# Designing an antibody Fv against a YlxR domain-containing protein

The surface this antibody covers on its target, a YlxR domain-containing protein from Nocardiaceae, spans strands, an acidic loop, an arginine-bearing loop and one face of a helix. Which side chains suit such a mixed surface?

Target sequence: MAAVEWTQAQHEPPVSTRSVRVEVPPSGPVRTCVGCRKRELAADLLRVVAHSSDEGGVAIVPDPRHRLPGRGAWLHPVQACLSTAERRRAFGRALRVSGKLDISALEHYIENRHEHS

Starting Fv, heavy and light variable domains: VH: EVQLVQSGAEVKKPGSSVKVSCKASGGSFINGGYSWVRQAPGQGLEWMGGIIPLLEITNYAQKFQGRVTITADESTSTAYMELSSLRSEDTAVYYCARSNSFGTFTILSWGQGTLVTVSS VL: NFMLTQPHSVSESPGKTVTISCTRSSGSIRDGGVYWYQQRPGSAPTTVIYRGSNRPSGVPDRFSGSIDSSSNSASLTISGLKTEDEADYYCQSFGRKRLVVVFGGGTKLTVL

Predicted structure:
């Protein structure tokens, strides 16, 4: 029987040298990346929303602080997933918006993450 | 309507830094995008960079990359531009400017300008 | 990067119409958009046109903007010219990713 222990310097009974650590499942909502379609914890994805821009029409903007109202979509914050989502027109479907979508703010956000890391 | 009030004129020596403030009032600071634009005496407008605080986006014109730092403080509703390694060519009026939307650096409102004089 | 070219100066009489051009050197002016700013002497600029043809609140409808995609240019037109319209006028367009701002060199409008 594998013992499951989290604490140091415990009074735990002697067990085999093989300890089974109880994996706490990652917690929180699970979302699908609109680029690659893989399911991830929302904490590992970037929320994006549609927003009426000063330019007119619809912009897709990053919401890293989760402060923007409205329907959200979720994306790995990497160029590959952004490019795939754009090619597949996934933002329009996920966010229920149509027409030409301006992704420039989102592109910049993702590009700047790599410059600062 | 959001109003932008900038810090006062400054006189600086070459090699030093200047930090200009731009306080926004009469609207939501965080929901705007902020640009810094300068104008040397008798010259045109030159964009230096901007910040969109809510999206955590900052971008600089290539000419100023490495010398300019643009920041925002939501608690005081204030944007800042700091220019380092000042030269006489940096003598200019520095404007802050604001969009009504946090999606781009569209400029709809302007501050009054801050004269920065760099002289030895 | 690209440049925006404006005439250095234009002049016209009160009551008449003037047009100030703005030509983009590379990339589409329609995709980058066009914005116009008025700067009276000693004053901060003010926005008179955004997104090609829209006026902010308080800007008279005698100010209008247009885009000509075939010449990759934009125009600011001021009709019913008034002496208070005497100012420097700058066009502006967005560069890469709409997060790079480029200004034209400016046009001095004289009202004679």

All structures and effects here come from computation, with nothing measured experimentally. Residues are numbered sequentially along each chain, not by an antibody scheme. Each step mutates the baseline, the best design so far, and is judged against it.

## 1. Light-chain p.Lys97Gln

Problem: What happens when p.Lys97Gln removes a positive charge from CDR-L3?

Solution: Predicted binding is about the same, so the baseline stays. Glutamine still rests against target Ser104, but lysine's backbone hydrogen bond there, its packing with target Glu107 and its salt bridge to Glu111 disappear. Those contacts seem dispensable.

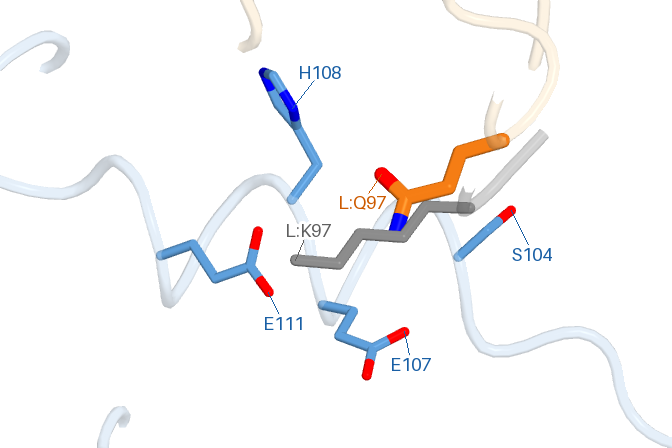
Light-chain p.Lys97Gln, with the old side chain gray, the new one orange, and target Ser104, Glu107, His108 and Glu111 blue. In every panel, a dashed line is a polar contact in that particular model; the text follows the consensus of the predictions, so the two can differ.

## 2. Light-chain p.Arg30Gly

Problem: Does stripping a side chain from CDR-L1 with p.Arg30Gly matter?

Solution: The mutation is predicted to leave binding essentially unchanged and is dropped. Neither residue keeps up a contact with the target, which probably explains the indifference.

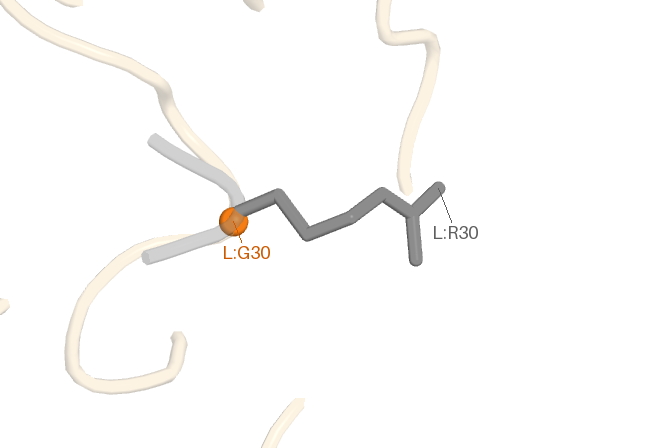
Light-chain p.Arg30Gly, with the old binder overlaid on the new pose and no target residue near enough to draw.

## 3. Heavy-chain p.Phe102Pro

Problem: How does CDR-H3 respond when p.Phe102Pro trades an aromatic ring for a small, rigid one?

Solution: Little changes in predicted binding, and phenylalanine stays. It lies against target His51 and Leu68, whereas proline reaches only His51. Heavy-chain Ile57 also leaves target Tyr109, and light-chain Arg98 loses its salt bridge to target Asp102. The contacts do not explain why these losses cost so little.

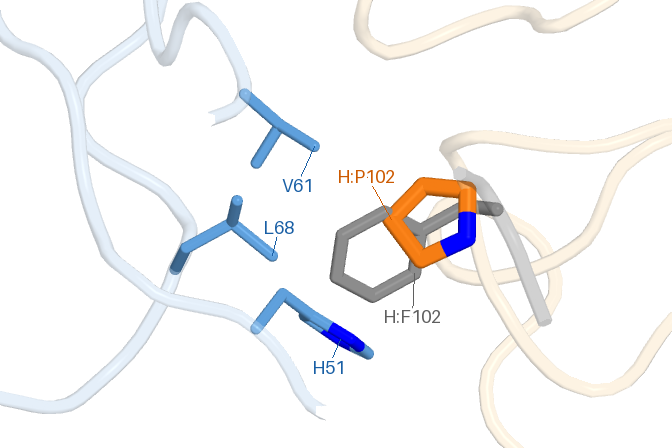
Heavy-chain p.Phe102Pro beside target His51, Val61 and Leu68.

## 4. Heavy-chain p.Ser101Asp

Problem: What does a negative charge in CDR-H3, introduced by p.Ser101Asp, do?

Solution: It is predicted to improve binding greatly and joins the baseline. Serine only grazes target His51 and Asp54, while aspartate hydrogen-bonds to His51, a strand residue. That bond plausibly outweighs both the nearby like charge of Asp54 and the loss of the salt bridge between light-chain Arg98 and target Asp102.

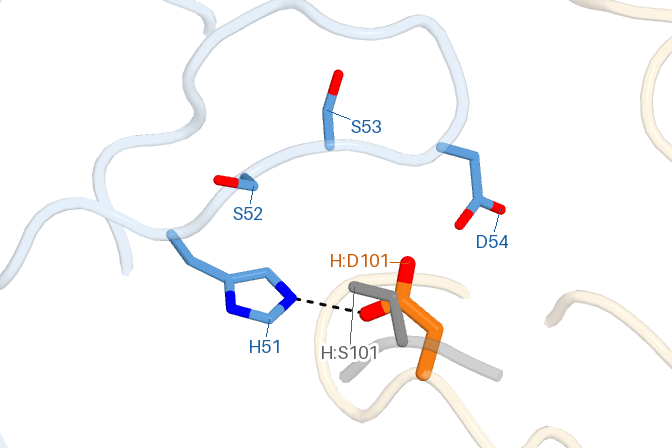
Heavy-chain p.Ser101Asp with target His51, Ser52, Ser53 and Asp54.

## 5. Heavy-chain p.Glu56Thr

Problem: What follows when p.Glu56Thr puts a shorter, neutral residue in CDR-H2?

Solution: This mutation is predicted to impair binding, so glutamate remains. Glutamate lies along target Pro64 and Arg65 and forms a salt bridge with the latter. Threonine touches target Tyr109 instead, apparently a poor exchange for charge pairing with the basic loop.

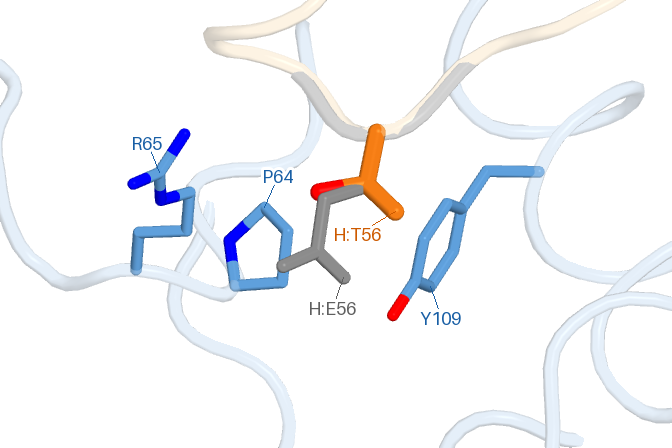
Heavy-chain p.Glu56Thr among target Pro64, Arg65 and Tyr109.

## 6. Light-chain p.Arg51Lys

Problem: In CDR-L2, p.Arg51Lys swaps one positive residue for another. Can the target tell?

Solution: Binding is predicted to hold steady, and the baseline keeps arginine. Both residues sit against target Asp54 and hydrogen-bond to its backbone, so they seem to do the same job. Lysine's added contact with target Glu55 brings no evident benefit.

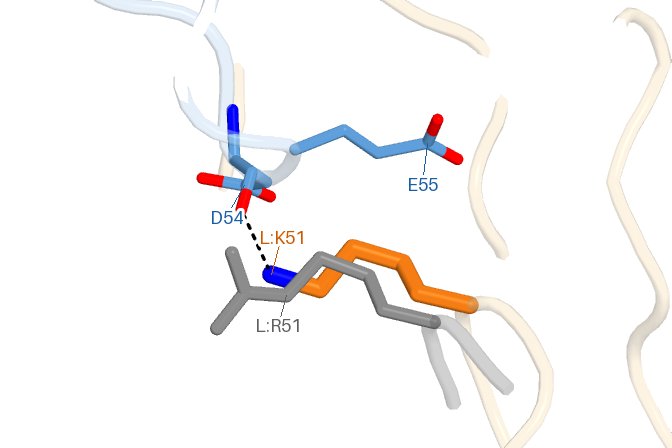
Light-chain p.Arg51Lys next to target Asp54 and Glu55.

## 7. Heavy-chain p.Gly103Thr

Problem: What comes of adding a branched, hydroxyl-bearing side chain to CDR-H3 with p.Gly103Thr?

Solution: No real change in binding is predicted, and the mutation is set aside. Threonine settles against target His51, which glycine hardly reaches, but heavy-chain Asp101 loses its hydrogen bond to that histidine. Gain and loss may cancel.

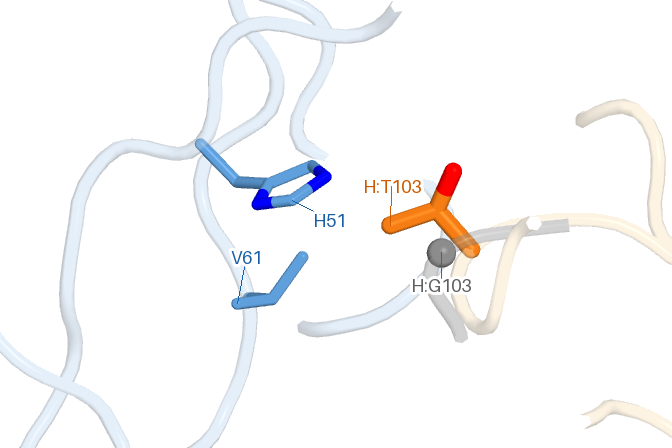
Heavy-chain p.Gly103Thr near target His51 and Val61.

## 8. Heavy-chain p.Thr106Tyr

Problem: Further along CDR-H3, how does the large aromatic side chain of p.Thr106Tyr fare?

Solution: Predicted binding stays level, leaving the baseline as it is. Threonine has no lasting target contact, while tyrosine hydrogen-bonds to target Asp54 and lies against both Asp54 and Glu55. Why this brings no advantage is unclear from the contacts.

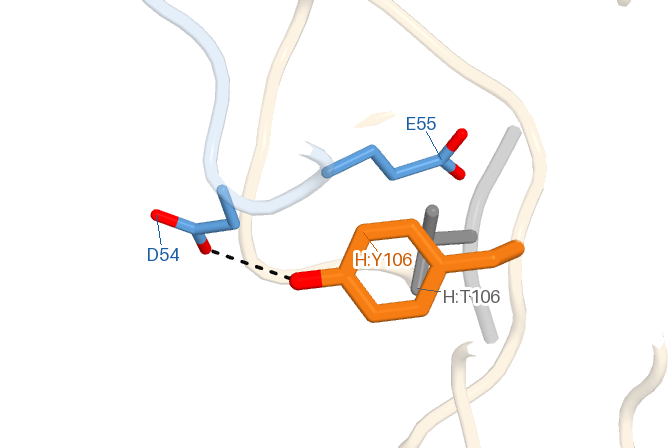
Heavy-chain p.Thr106Tyr with target Asp54 and Glu55.

## 9. Light-chain p.Arg30Lys

Problem: What if CDR-L1 keeps its charge but changes side chain, through p.Arg30Lys?

Solution: The predicted effect on binding is negligible, and arginine stays. Like arginine and glycine, lysine finds no stable partner on the target, suggesting that this position lies outside the working interface.

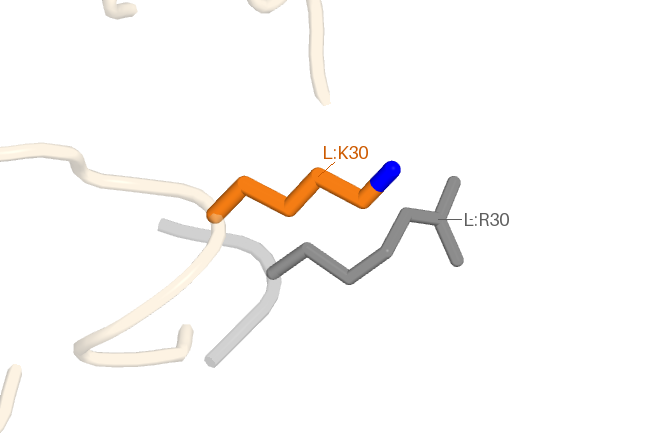
Light-chain p.Arg30Lys, with no target residue close enough to show.

## 10. Heavy-chain p.Thr106Asn

Problem: What does a small amide do in CDR-H3, as in p.Thr106Asn?

Solution: Asparagine is predicted to improve binding and is carried forward. Where threonine holds no steady contact, it hydrogen-bonds to target Glu55. Light-chain Tyr35 now also packs against Glu55, and light-chain Arg51 gains a salt bridge to target Asp54. A compact hydrogen-bond donor may help the acidic loop settle against both chains.

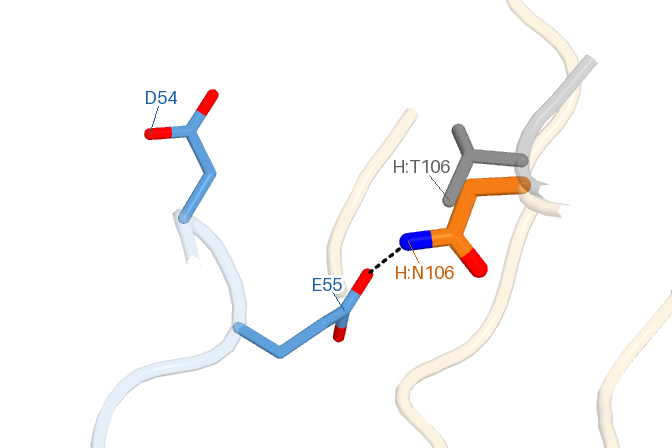
Heavy-chain p.Thr106Asn beside target Asp54 and Glu55.

## 11. Heavy-chain p.Ile57Tyr

Problem: With p.Ile57Tyr, an aliphatic residue in CDR-H2 becomes aromatic. What should we expect?

Solution: The change is predicted to impair binding severely and is rejected. Isoleucine nestles among target Pro62 on a strand and Ala105, His108 and Tyr109 on the helix. Tyrosine retains only Ala105 and His108, and light-chain Arg51 loses its hydrogen bond to the target Asp54 backbone. The long, flat side chain probably fits poorly between strand and helix.

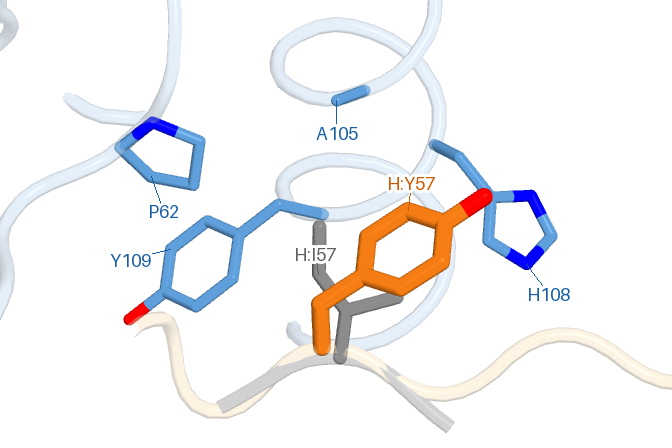
Heavy-chain p.Ile57Tyr among target Pro62, Ala105, His108 and Tyr109.

## 12. Heavy-chain p.Gly103Ser

Problem: How does CDR-H3 take a hydroxyl on an unbranched side chain, supplied by p.Gly103Ser?

Solution: Binding is predicted to improve, and serine enters the baseline. Glycine merely brushes target His51, but serine packs against it and adds a hydrogen bond. Threonine makes no such bond on the earlier baseline, which may explain the difference.

Shifts elsewhere may also matter. Light-chain Arg96 gains a hydrogen bond to the target Gly56 backbone and a salt bridge to target Asp102, while light-chain Arg51 loses its salt bridge to target Asp54.

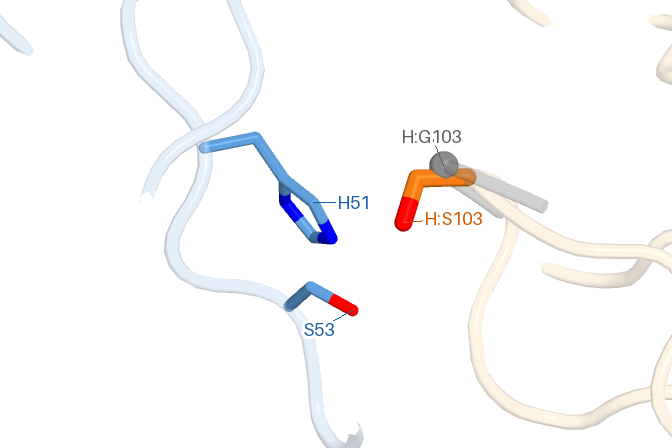
Heavy-chain p.Gly103Ser with target His51 and Ser53.

## 13. Light-chain p.Tyr35Trp

Problem: What is the effect of enlarging an aromatic residue in CDR-L1 with p.Tyr35Trp?

Solution: Tryptophan is predicted to impair binding, so tyrosine stays. Tyrosine packs against target Glu55 and hydrogen-bonds to it, whereas tryptophan scarcely meets it, suggesting that the hydroxyl matters. Light-chain Arg96 also loses its bonds to target Gly56, Asp102 and Ser104. New contacts from heavy-chain Asp101 to target Ser53, and from light-chain Lys97 to target Ser104 and Glu111, apparently fail to compensate.

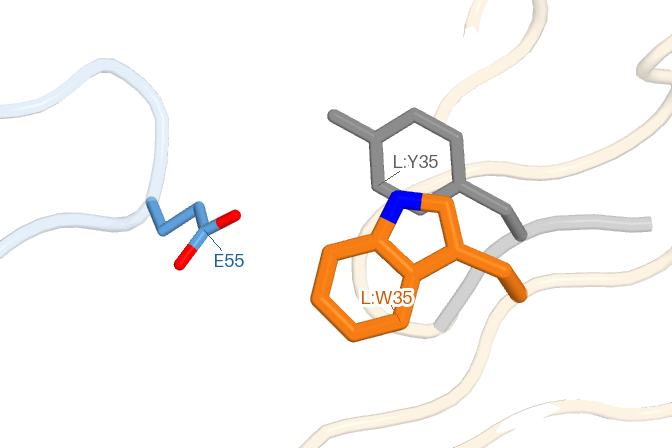
Light-chain p.Tyr35Trp next to target Glu55.

## 14. Heavy-chain p.Asn106Arg

Problem: What happens when p.Asn106Arg places a long, positive side chain in CDR-H3?

Solution: It is predicted to impair binding sharply, and asparagine remains. Arginine replaces the hydrogen bond to target Glu55 with salt bridges to Asp54 and Glu55, and rests against Asp54. However, heavy-chain Ser103 loses its hydrogen bond to target His51, and light-chain Arg96 loses those to target Gly56 and Ser104. Bulky tyrosine is tolerated on an earlier baseline, so size alone is an unlikely cause. The new charge pairing may instead pull the interface out of alignment.

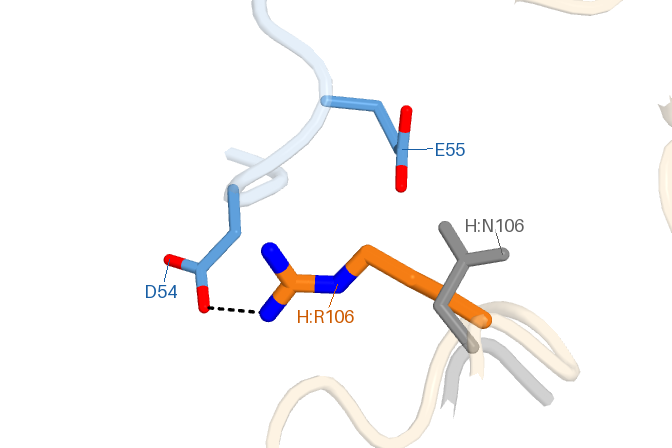
Heavy-chain p.Asn106Arg with target Asp54 and Glu55.

## What does this target want from a binder?

The best design of the series carries heavy-chain p.Ser101Asp/p.Gly103Ser/p.Thr106Asn. Together these mutations are predicted to improve binding greatly over the start, and the interface is modelled with confidence.

Final Fv: VH: EVQLVQSGAEVKKPGSSVKVSCKASGGSFINGGYSWVRQAPGQGLEWMGGIIPLLEITNYAQKFQGRVTITADESTSTAYMELSSLRSEDTAVYYCARSNDFSTFNILSWGQGTLVTVSS VL: NFMLTQPHSVSESPGKTVTISCTRSSGSIRDGGVYWYQQRPGSAPTTVIYRGSNRPSGVPDRFSGSIDSSSNSASLTISGLKTEDEADYYCQSFGRKRLVVVFGGGTKLTVL

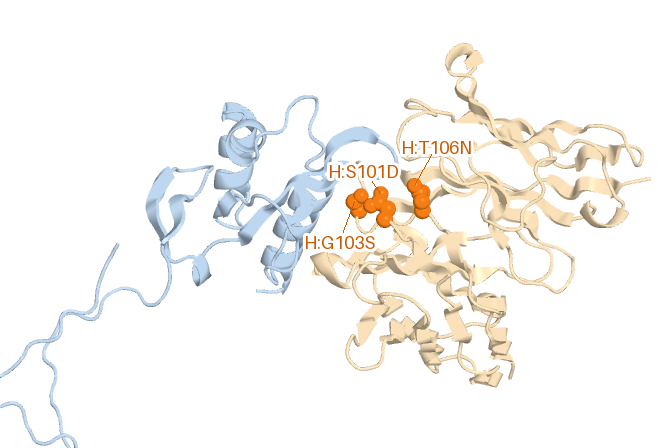
The whole final complex, with the target pale blue, the binder pale orange and the side chains of heavy-chain p.Ser101Asp/p.Gly103Ser/p.Thr106Asn as orange spheres.

Around target His51 and the acidic loop, the predictions favor well-placed hydrogen bonds. Compact heavy-chain Asp101 and Ser103 engage His51, while heavy-chain Asn106 and light-chain Tyr35 engage target Glu55.

Between strand and helix, they favor a branched aliphatic residue, heavy-chain Ile57, and opposite target Arg65 an acidic one, heavy-chain Glu56. The modelled interface also draws on positions not varied here, including hydrophobic heavy-chain Leu54 and Leu55 and light-chain Leu99, and salt bridges from heavy-chain Glu74 and light-chain Arg96.

Light-chain positions 30, 51 and 97 and heavy-chain position 102 tolerate the mutations tried. The predictions disfavor threonine at heavy-chain 56, tyrosine at heavy-chain 57, arginine at heavy-chain 106 and tryptophan at light-chain 35. Above all, they favor side chains that fit the surrounding network of contacts over ones that simply add bulk or opposite charge.